# Mutational analysis of an antibody Fv against a DUF2294 family protein

## The starting design and how it sat

The target was a DUF2294 family protein from Thermoleophilia, and the sequence used may be one domain of it. The binder was an antibody Fv, with a heavy chain (HC) and a light chain (LC). Residues were numbered sequentially along each chain shown, not by an antibody scheme.

Target sequence: MQGADVPLEGPDLTEAISAAMIALYARVYDHDRTSAITYINEDVVVCILKDILTSEETRLVAEGLHGAVIDKRVAFQTETEDEFTAAIERLTQRRVVAFMSANQTSPGIASELFFLEPRDPAEPAVSALVDV

Starting design: VH: EVKLHQSGAELVNPGASVKISCKAPGYTFNKLFTEWVKQRPGHGLEWIGEILPDKGTTNYNEKFKDKATFTADTSSNTAYMQLSSLTSDDSAVYYCAKEAFVYWGQGTTVTVSS VL: DIELTQSPSSMYASLGERVTITCKASQDVYKVLNWFQQKPGKSPKTLIYHASNLFDGVPSRFSGSGSGQDYSLIISSLEFEDMGIYYCLQYLVLPLTFGGGTKLELK

This is the structural model for those sequences.
């Protein structure tokens, strides 16, 4: 009897990852306009978040304090790394072997980059078992 | 059919601790989260938290962070949940689950005596 | 926390009847939602994963649908073995949460 795996794949997976990343941002930043789009290519997941700055951060950027805003965002991403990687691992059912973040303040954009452990070719992919 | 095997029922005194085990097939144990779920009679299902055995990553439901502790033994493909400072509210059936809740253990009944 | 509200909490239905059970999420869960069946004294069993995908070995009379906040489990023609409690689960964001359950009994 073949074991049943239930990973998401395709557009449903990228939508779920985007939603999970938005939720993680919203837990720390009280700012509900952030949007996200996710791309997956083989073992690489990239989530791009847009409109990430709070009203206070927008004011700091206008005052020329871009570095302080970036430092705060890096601290958030570093302190929250385990939650970011766990969300990806739960949704993909694959291990995250590396996590990187980048931030831009003009415009307010961030990227969350995840490298996944390659699939074992001997194991069947769940999407191949359940896709129509 | 059940692919995850949990330890047997426990009858314990208030204030004690109990450790529930969940043994899984080797291929899925180390790379996938083991989820823990509580079911009290008439109260449905409640997520306690999860552990990723090979990394040791844990995530706890805030309600249970002072109640439950997760560990794992990768050499025996066994995850553990320890429940501490037991009260009557902890009397329940406890399940482990894996692969996005596709596989469930048979359940472990914990009864906290008065 | 994402709250999942199932309706009805319990129901009676006749053999051969079409049964619909709903699960409403307090916010969009992006189809990251599973359905389970639990019979007395047994562990839950997966019926539907990812809102609409029938799990391997589950009878074709079961189906799932929905998006956003609104999801449904449908049994096209009720069989005697379908009695039990049905739960939905979202696994998009922590804490993971279950619906309150729907008890299905034979009329």
């Amino acid at each position: 009897m073949q074991g049943a795996d239930v990973p998401l794949e395709g557009p449903d997976l990228t939508e779920a990852i985007s939603a999970a990343m938005i939720a993680l941002y919203a837990r720390v930043y009280d700012h509900d306009r952030t949007s996200a789009i996710t791309y997956i290519n083989e073992d690489v997941v990239v989530c791009i978040l847009k409109d990430i700055l709070t009203s206070e951060e927008t004011r700091l950027v206008a005052e020329g304090l871009h570095g302080a805003v970036i430092d705060k965002r890096v601290a958030f991403q570093t302190e929250t790394e385990d939650e970011f990687t766990a969300a990806i691992e739960r949704l993909t059912q694959r291990r995250v072997v590396a996590f990187m973040s980048a931030n831009q303040t003009s415009p307010g954009i961030a990227s969350e980059l995840f490298f996944l452990e390659p699939r074992d070719p001997a194991e069947p992919a769940v999407s191949a078992l359940v896709d129509v | 059919e059940v692919k995850l095997h949990q330890s047997g029922a426990e009858l314990v005194n208030p204030g004690a601790s109990v450790k529930i085990s969940c043994k899984a097939p080797g291929y899925t144990f180390n790379k996938l989260f083991t989820e823990w779920v509580k079911q009290r009679p008439g109260h449905g299902l409640e997520w306690i938290g999860e552990i990723l055995p090979d990394k040791g990553t844990t995530n706890y439901n805030e309600k249970f962070k002072d109640k439950a502790t997760f560990t794992a033994d990768t050499s025996s493909n066994t995850a553990y949940m320890q429940l501490s400072s037991l009260t009557s509210d902890d009397s329940a059936v406890y399940y482990c689950a894996k692969e996005a809740f596709v596989y469930w253990g048979q359940g472990t009944t914990v009864t906290v005596s008065s | 926390d994402i709250e999942l509200t199932q309706s009805p909490s319990s129901m009676y239905a006749s053999l051969g009847e079409r049964v619909t059970i709903t699960c409403k999420a307090s916010q969009d869960v992006y189809k990251v939602l599973n359905w389970f069946q639990q019979k007395p004294g047994k562990s839950p069993k997966t019926l539907i994963y990812h809102a609409s995908n029938l799990f391997d070995g589950v009878p074709s009379r079961f189906s799932g649908s929905g998006s956003g906040q609104d999801y449904s489990l449908i049994i096209s023609s009720l069989e005697f073995e379908d009695m039990g409690i049905y739960y939905c689960l979202q696994y998009l964001v922590l804490p993971l949460t279950f619906g309150g359950g729907t008890k299905l009994e034979l009329k």

All structures and outcomes described here were computed, not measured, and the predicted effects on binding may be mistaken.

The binder covered the target's N-terminal segment and two helical stretches, around Ala16 to Ala23 and Asp82 to Leu91. On the HC side, charges were paired: Lys31 with target Glu117, Glu50 with Arg90, Asp54 with Arg95 and Lys55 with Glu89. The LC was more apolar, with Leu92 lying against target Ala16, Ala19 and Ala20, while Tyr49 and Phe55 met the N-terminal segment. Each mutant below was compared with the current lead, the best design up to that point.

## Glutamine in place of Phe33 (HC)

Phe33, in CDR-H1, lay against target Ala86, Glu89 and Arg90. The mutation exchanged its aromatic ring for a polar amide.

Shown here was the binder carrying glutamine in place of Phe33, which was predicted to outperform the starting design by a large margin. It became the current lead. Gln33 hydrogen-bonded to target Glu89, the binder shifted, and the backbone of LC Tyr91 gained a hydrogen bond to Arg90. A polar side chain probably suited this charged patch better than a ring.

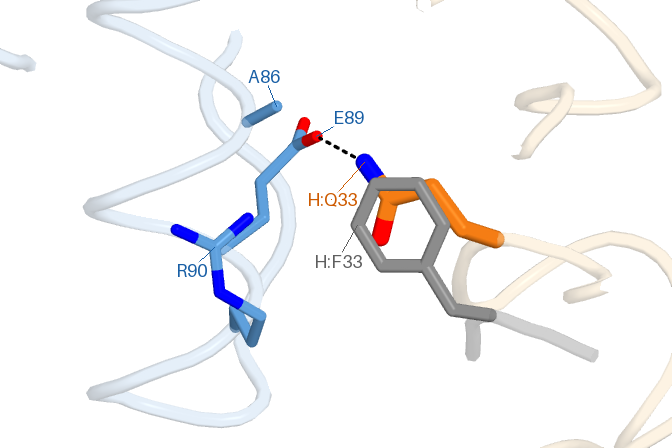
Close-up of glutamine in place of Phe33 (HC), with the old side chain in gray, the new one in orange and target residues Ala86, Glu89 and Arg90 in blue. Each close-up shows one of several predicted models, with close polar atoms joined by dashes; a bond that most other predictions lack is treated as absent in the text.

## Leucine in place of Asp54 (HC)

Asp54, in CDR-H2, formed a salt bridge with target Arg95. Leucine removed the charge.

Against the current lead, leucine in place of Asp54 likely tied on binding, and the lead was unchanged. Leu54 still made contact with Arg95, but without charge pairing. In the shifted pose, HC Lys55 no longer sat close to Arg95, and relief of that repulsion may have offset the lost salt bridge.

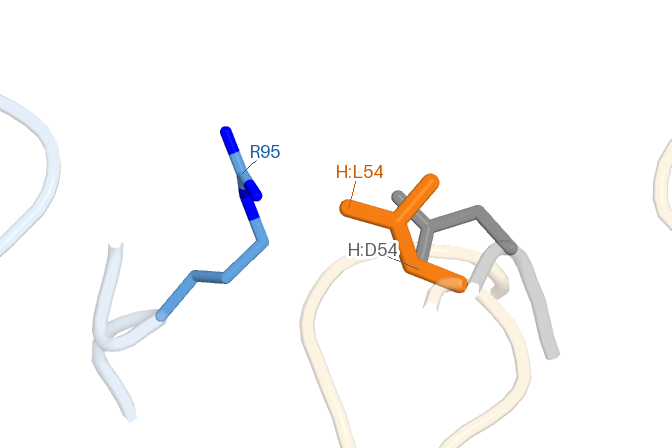
Close-up of leucine in place of Asp54 (HC), with target residue Arg95.

## Glutamine in place of Glu99 (HC)

Glu99, in CDR-H3, sat near target Asp5, a residue of the same charge. Glutamine kept a similar size but was neutral.

With this mutation, the binder's engagement with the target was expected to be preserved, neither clearly better nor worse, so the lead stood. Gln99 turned to target Val126. HC Val2, Lys31 and Asp54 gained contacts with Leu129, Glu117 and Arg95, while Thr57 lost Asp82. Removing a like-charge contact might have been expected to help, but the contacts do not explain why no gain appeared.

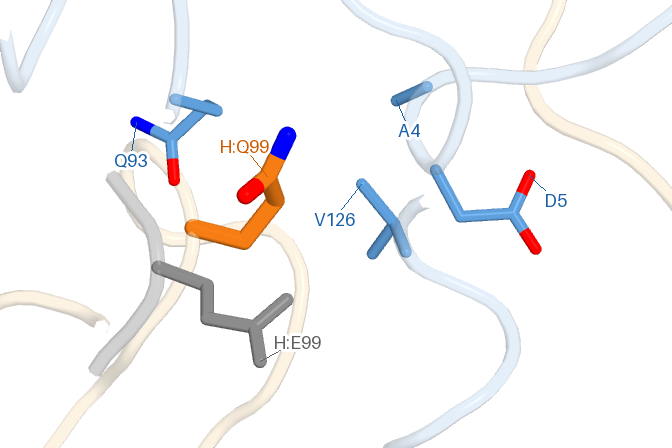
Close-up of glutamine in place of Glu99 (HC), with target residues Ala4, Asp5, Gln93 and Val126.

## Glutamine in place of Lys31 and leucine in place of Glu99 (HC)

This mutant changed two HC loops. In the current lead, Lys31 of CDR-H1 only grazed target Arg95, and Glu99 of CDR-H3 again sat near Asp5.

The double mutant was predicted to match the current lead, which was retained. Gln31 made slight contact with Arg95 and Glu117, whereas Leu99 rested on Gln93 and Val126. Gln33 and Leu52 of the HC also gained contacts, with Arg90 and Glu89. Leucine probably suited Val126 as an apolar neighbor, but the two effects could not be separated.

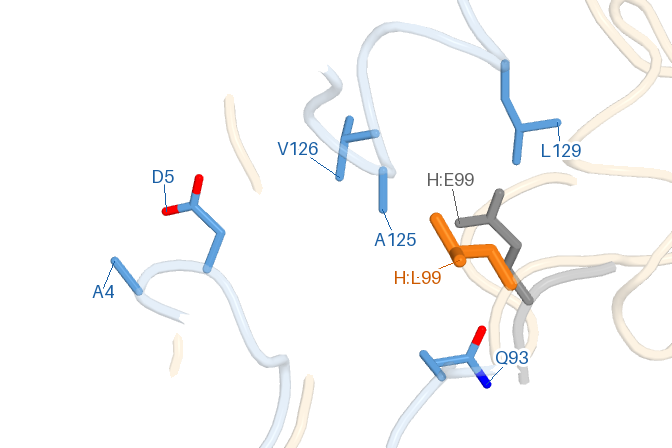
Close-up of leucine in place of Glu99 (HC), with target residues Ala4, Asp5, Gln93, Ala125, Val126 and Leu129.

## Phenylalanine in place of Leu92 (LC)

Leu92, in CDR-L3, touched target Ala16 and Ala19, and its backbone hydrogen-bonded to Arg90. Phenylalanine was larger and aromatic.

Against the current lead, phenylalanine in place of Leu92 likely lost on binding, and it was not carried forward. The backbone hydrogen bond survived, but Phe92 contacted Ala19 and Ala20 instead of Ala16. LC Leu96 lost Arg90, although HC Val102 gained Ala4. The bulkier ring was probably harder to accommodate beside this alanine-rich helix.

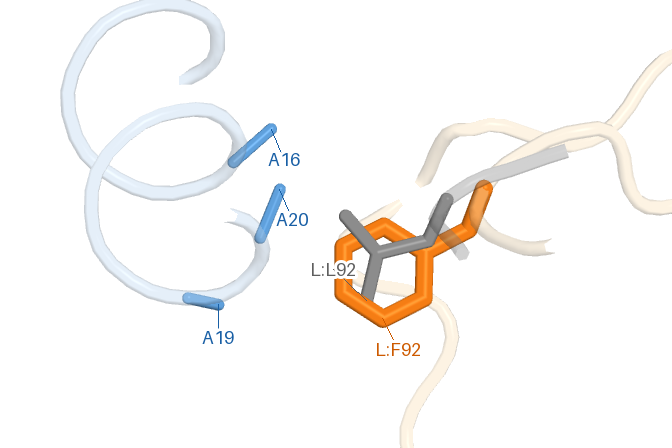
Close-up of phenylalanine in place of Leu92 (LC), with target residues Ala16, Ala19 and Ala20.

## Leucine in place of Tyr49 (LC)

Tyr49, a framework residue, had only marginal contact with target Val6. Leucine was smaller and lacked the hydroxyl group.

With leucine at this position, engagement with the target was predicted to be enhanced, and the mutant became the current lead. Leu49 itself added little, touching Asp5 and Val6 lightly. Around it, LC His50 gained a hydrogen bond to the backbone of Val6, Phe55 reached Asp5 and Leu94 reached Arg90. The smaller side chain may have given its neighbors room to settle.

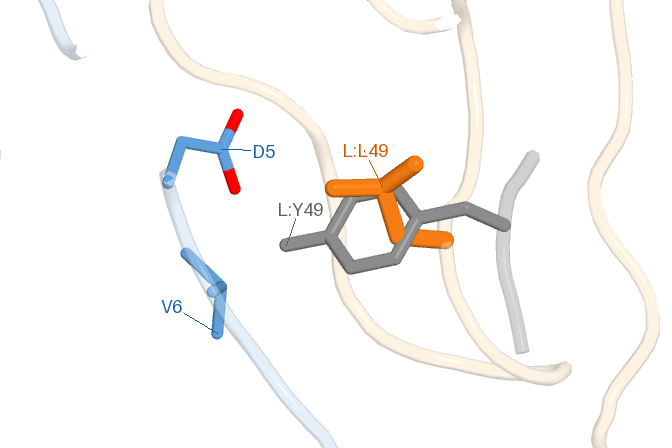
Close-up of leucine in place of Tyr49 (LC), with target residues Asp5 and Val6.

## Arginine in place of Tyr103 (HC)

Tyr103, in CDR-H3, had slight contact with target Gly3. Arginine introduced a long, positively charged side chain.

This mutant was predicted to underperform the current lead, which was kept. Arg103 held no steady contact. HC Lys31 did gain a salt bridge with Glu117 and contact with Arg95, and Gln33 a hydrogen bond to the backbone of Ala86. Against this, the backbone of Asn30 lost its hydrogen bond to Arg95, while Leu32 and Leu52 lost Glu89 and Arg95. A charge without a partner was the likely weakness.

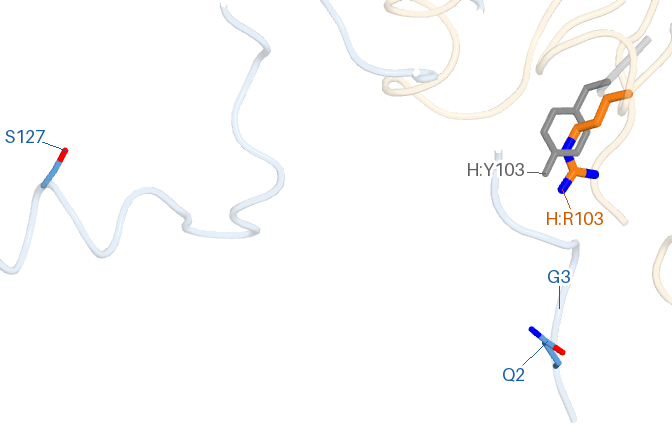
Close-up of arginine in place of Tyr103 (HC), with target residues Gln2, Gly3 and Ser127.

## Tryptophan in place of Lys55 (HC)

Lys55, in CDR-H2, lay close to target Arg95, a like charge. Tryptophan replaced it with a large aromatic side chain.

Against the current lead, tryptophan in place of Lys55 likely lost on binding, and by a wide margin, so it was rejected. Trp55 found no lasting contact. Nearby, the backbone of HC Asn30 lost its hydrogen bond to Arg95, Leu32 lost Glu89, and Gln33 lost its hydrogen bond to Glu89. The bulky ring probably disturbed its surroundings without compensating for it.

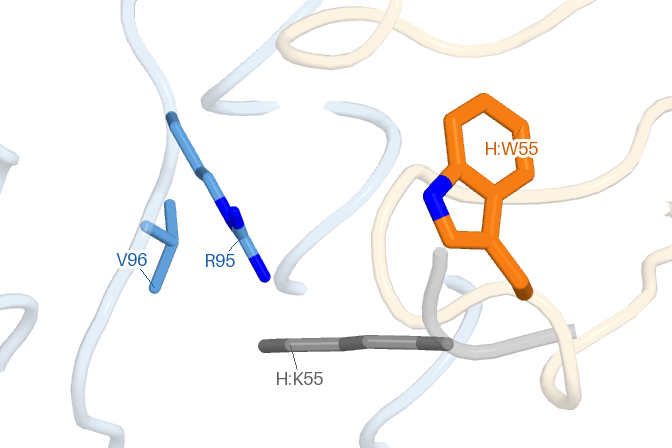
Close-up of tryptophan in place of Lys55 (HC), with target residues Arg95 and Val96.

## Leucine in place of Phe55 (LC)

Phe55, in CDR-L2, rested on target Asp5. Leucine remained apolar but was smaller.

With this mutation, engagement with the target was expected to be impaired, and the lead did not change. Leu55 had only slight contact with Ala4 and none with Asp5, and HC Leu52 lost Arg95. The smaller side chain probably filled the site less well.

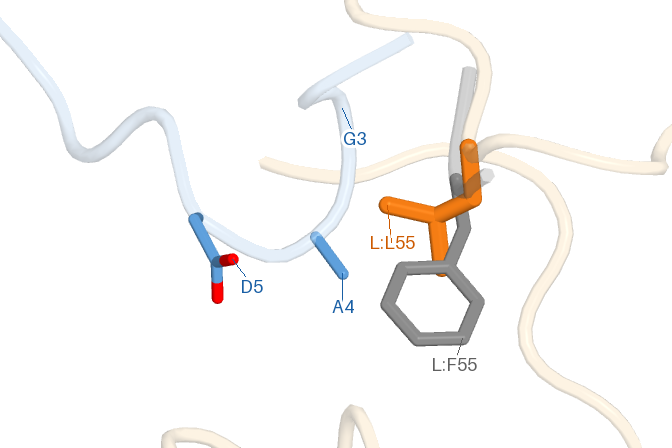
Close-up of leucine in place of Phe55 (LC), with target residues Gly3, Ala4 and Asp5.

## Asparagine in place of Ala100 (HC) and histidine in place of Phe55 (LC)

Ala100, in CDR-H3, just reached target Gln93, while Phe55 of CDR-L2 rested on Asp5. Both mutations brought in polar side chains.

The double mutant was predicted to outperform the current lead, and both mutations were carried forward. Asn100 hydrogen-bonded to Gln93 and to the backbone of Arg90, and His55 hydrogen-bonded to Asp5. HC Lys55 and LC Asn53 gained hydrogen bonds to the backbones of Val96 and Ala4, and Asn53 also touched Asp5. Added polar pairing probably helped, but this mutant could not divide the credit.

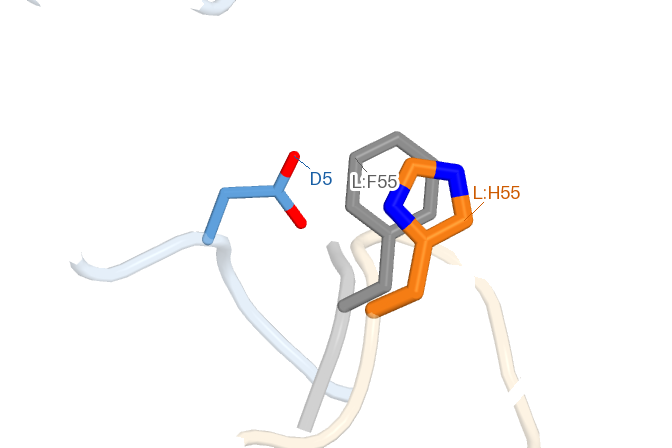
Close-up of histidine in place of Phe55 (LC), with target residue Asp5.

## Phenylalanine in place of Tyr30 (LC)

Tyr30, in CDR-L1, lay against target Glu15, Ala16 and Ala19. Phenylalanine removed only its hydroxyl group.

Against the current lead, phenylalanine in place of Tyr30 likely tied on binding, and the lead remained as it was. Phe30 kept all three contacts, which suggests that the ring mattered more here than the hydroxyl.

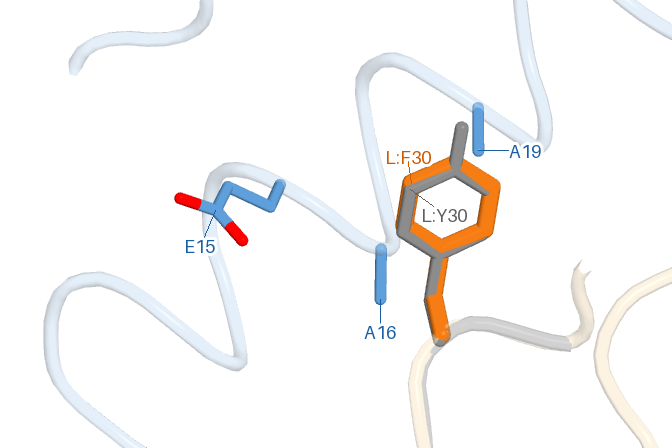
Close-up of phenylalanine in place of Tyr30 (LC), with target residues Glu15, Ala16 and Ala19.

## Phenylalanine in place of His55 (LC)

This mutation restored the original residue at LC position 55 while HC Asn100 stayed in place. His55 hydrogen-bonded to target Asp5.

The binder's engagement with the target was predicted to be impaired, and His55 was retained. Phe55 moved onto Ala4. LC Leu49 lost Asp5, and Asn53 lost its hydrogen bonds to the backbones of Ala4 and Val6. Phenylalanine's side chain cannot hydrogen-bond to Asp5 as histidine's did, a likely reason for the loss. The comparison supported histidine itself in this setting.

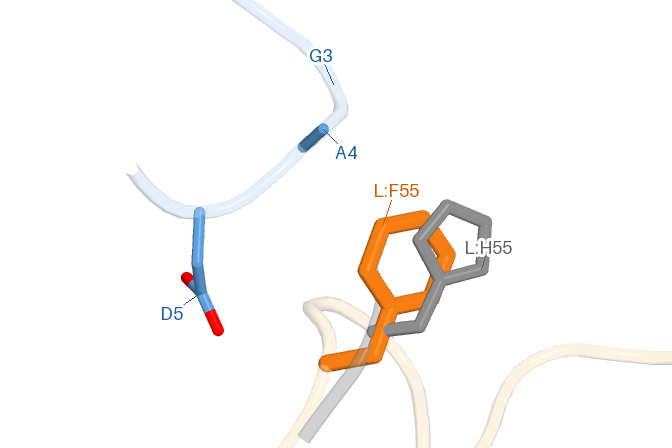
Close-up of phenylalanine in place of His55 (LC), with target residues Gly3, Ala4 and Asp5.

## Phenylalanine in place of Tyr30 and glutamate in place of Leu54 (LC)

Tyr30 touched target Glu15, Ala16 and Ala19. Leu54, in CDR-L2, touched Gly3 and shared a backbone-to-backbone hydrogen bond with Ala4.

This double mutant was predicted to match the current lead, which was not replaced. Phe30 again kept its contacts, but Glu54 only brushed Asp5 and lost both earlier interactions. LC Asn53 lost its hydrogen bond to the backbone of Ala4 and Ser60 lost Met1, while Asp56 gained Gly3. The contacts do not show what balanced these losses.

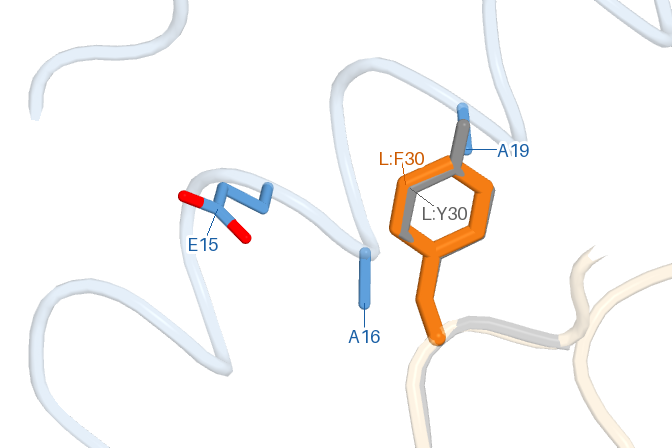
Close-up of phenylalanine in place of Tyr30 (LC), with target residues Glu15, Ala16 and Ala19.

## Methionine in place of Leu92 (LC)

Leu92 lay against target Ala16 in the current lead. Methionine was also apolar, but longer and more flexible.

Against the current lead, methionine in place of Leu92 likely lost on binding, and leucine was kept. Met92 touched Ala19 rather than Ala16, while LC Lys31 gained contact with Asp12. As with phenylalanine, contact with Ala16 was lost, which may be part of the reason.

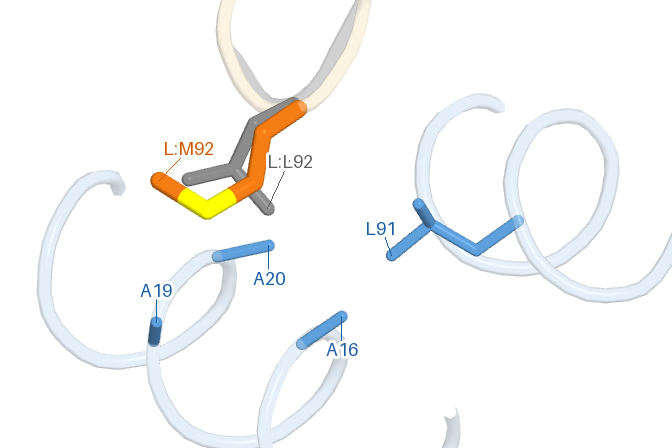
Close-up of methionine in place of Leu92 (LC), with target residues Ala16, Ala19, Ala20 and Leu91.

## Glutamine in place of Asn59 (HC) and threonine in place of Lys31 (LC)

Asn59, in CDR-H2, lightly met target Asp82, Glu83 and Ala86. Lys31, in CDR-L1, formed a salt bridge with Asp12.

With both mutations, engagement with the target was expected to be preserved, and the lead was left unchanged. Gln59 made firmer contact with Glu83, whereas Thr31 only skimmed Leu8. LC Asp56 gained Gly3, but Asn53 lost its hydrogen bond to the backbone of Ala4, and Leu54 lost both Gly3 and its backbone pairing with Ala4. The longer glutamine may have offset the lost charge pair, though the two were not tested apart.

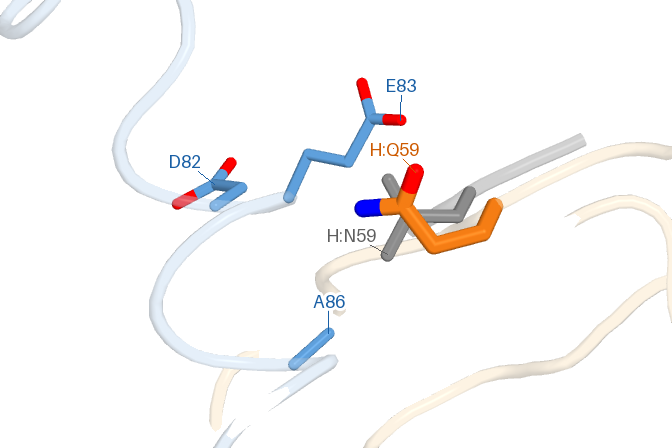
Close-up of glutamine in place of Asn59 (HC), with target residues Asp82, Glu83 and Ala86.

## The overall best design

The overall best was the mutant carrying Gln33 and Asn100 in the HC and Leu49 and His55 in the LC. It was predicted to bind far better than the starting design, and its modelled interface was confident.

Final design: VH: EVKLHQSGAELVNPGASVKISCKAPGYTFNKLQTEWVKQRPGHGLEWIGEILPDKGTTNYNEKFKDKATFTADTSSNTAYMQLSSLTSDDSAVYYCAKENFVYWGQGTTVTVSS VL: DIELTQSPSSMYASLGERVTITCKASQDVYKVLNWFQQKPGKSPKTLILHASNLHDGVPSRFSGSGSGQDYSLIISSLEFEDMGIYYCLQYLVLPLTFGGGTKLELK

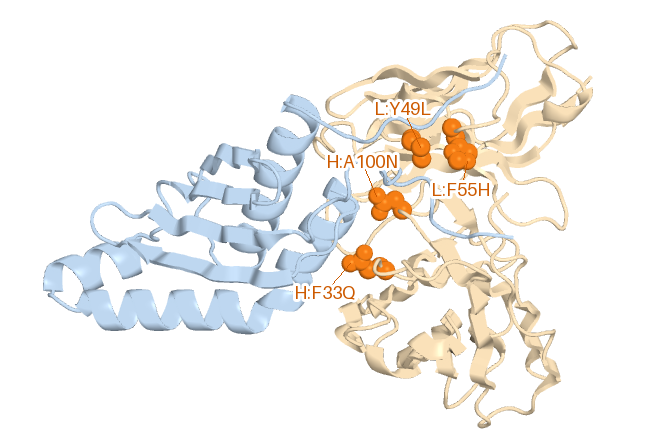
The whole final complex, with the target in pale blue, the binder in pale orange and the side chains that differ from the start as orange spheres.

## What this target wants from a binder

The predictions favored polar HC side chains around target Glu89, Arg90 and Gln93. Gln33 was strongly preferred to phenylalanine, and Asn100 fitted the same pattern, although its gain arrived together with His55. Glu50 paired with Arg90 throughout the starting and final models and was never varied. Lys55 was best left alone, since tryptophan there was heavily penalized. Asp54 tolerated leucine, so its salt bridge with Arg95 did not appear essential.

At the target's N-terminal segment, the predictions favored a compact Leu49 and a hydrogen-bonding His55 in the LC. At position 55, leucine fell behind phenylalanine, and phenylalanine in turn fell behind histidine once Asn100 was present. Against the alanine-rich helix, Leu92 was preferred to both phenylalanine and methionine, while position 30 accepted either tyrosine or phenylalanine.

The predictions advised against a bulky ring at HC position 55 and an unpaired positive charge at HC position 103. Neutralizing Glu99 brought no clear benefit, whether alone or alongside the Lys31 mutation. The ties of the other paired mutations leave their separate effects open.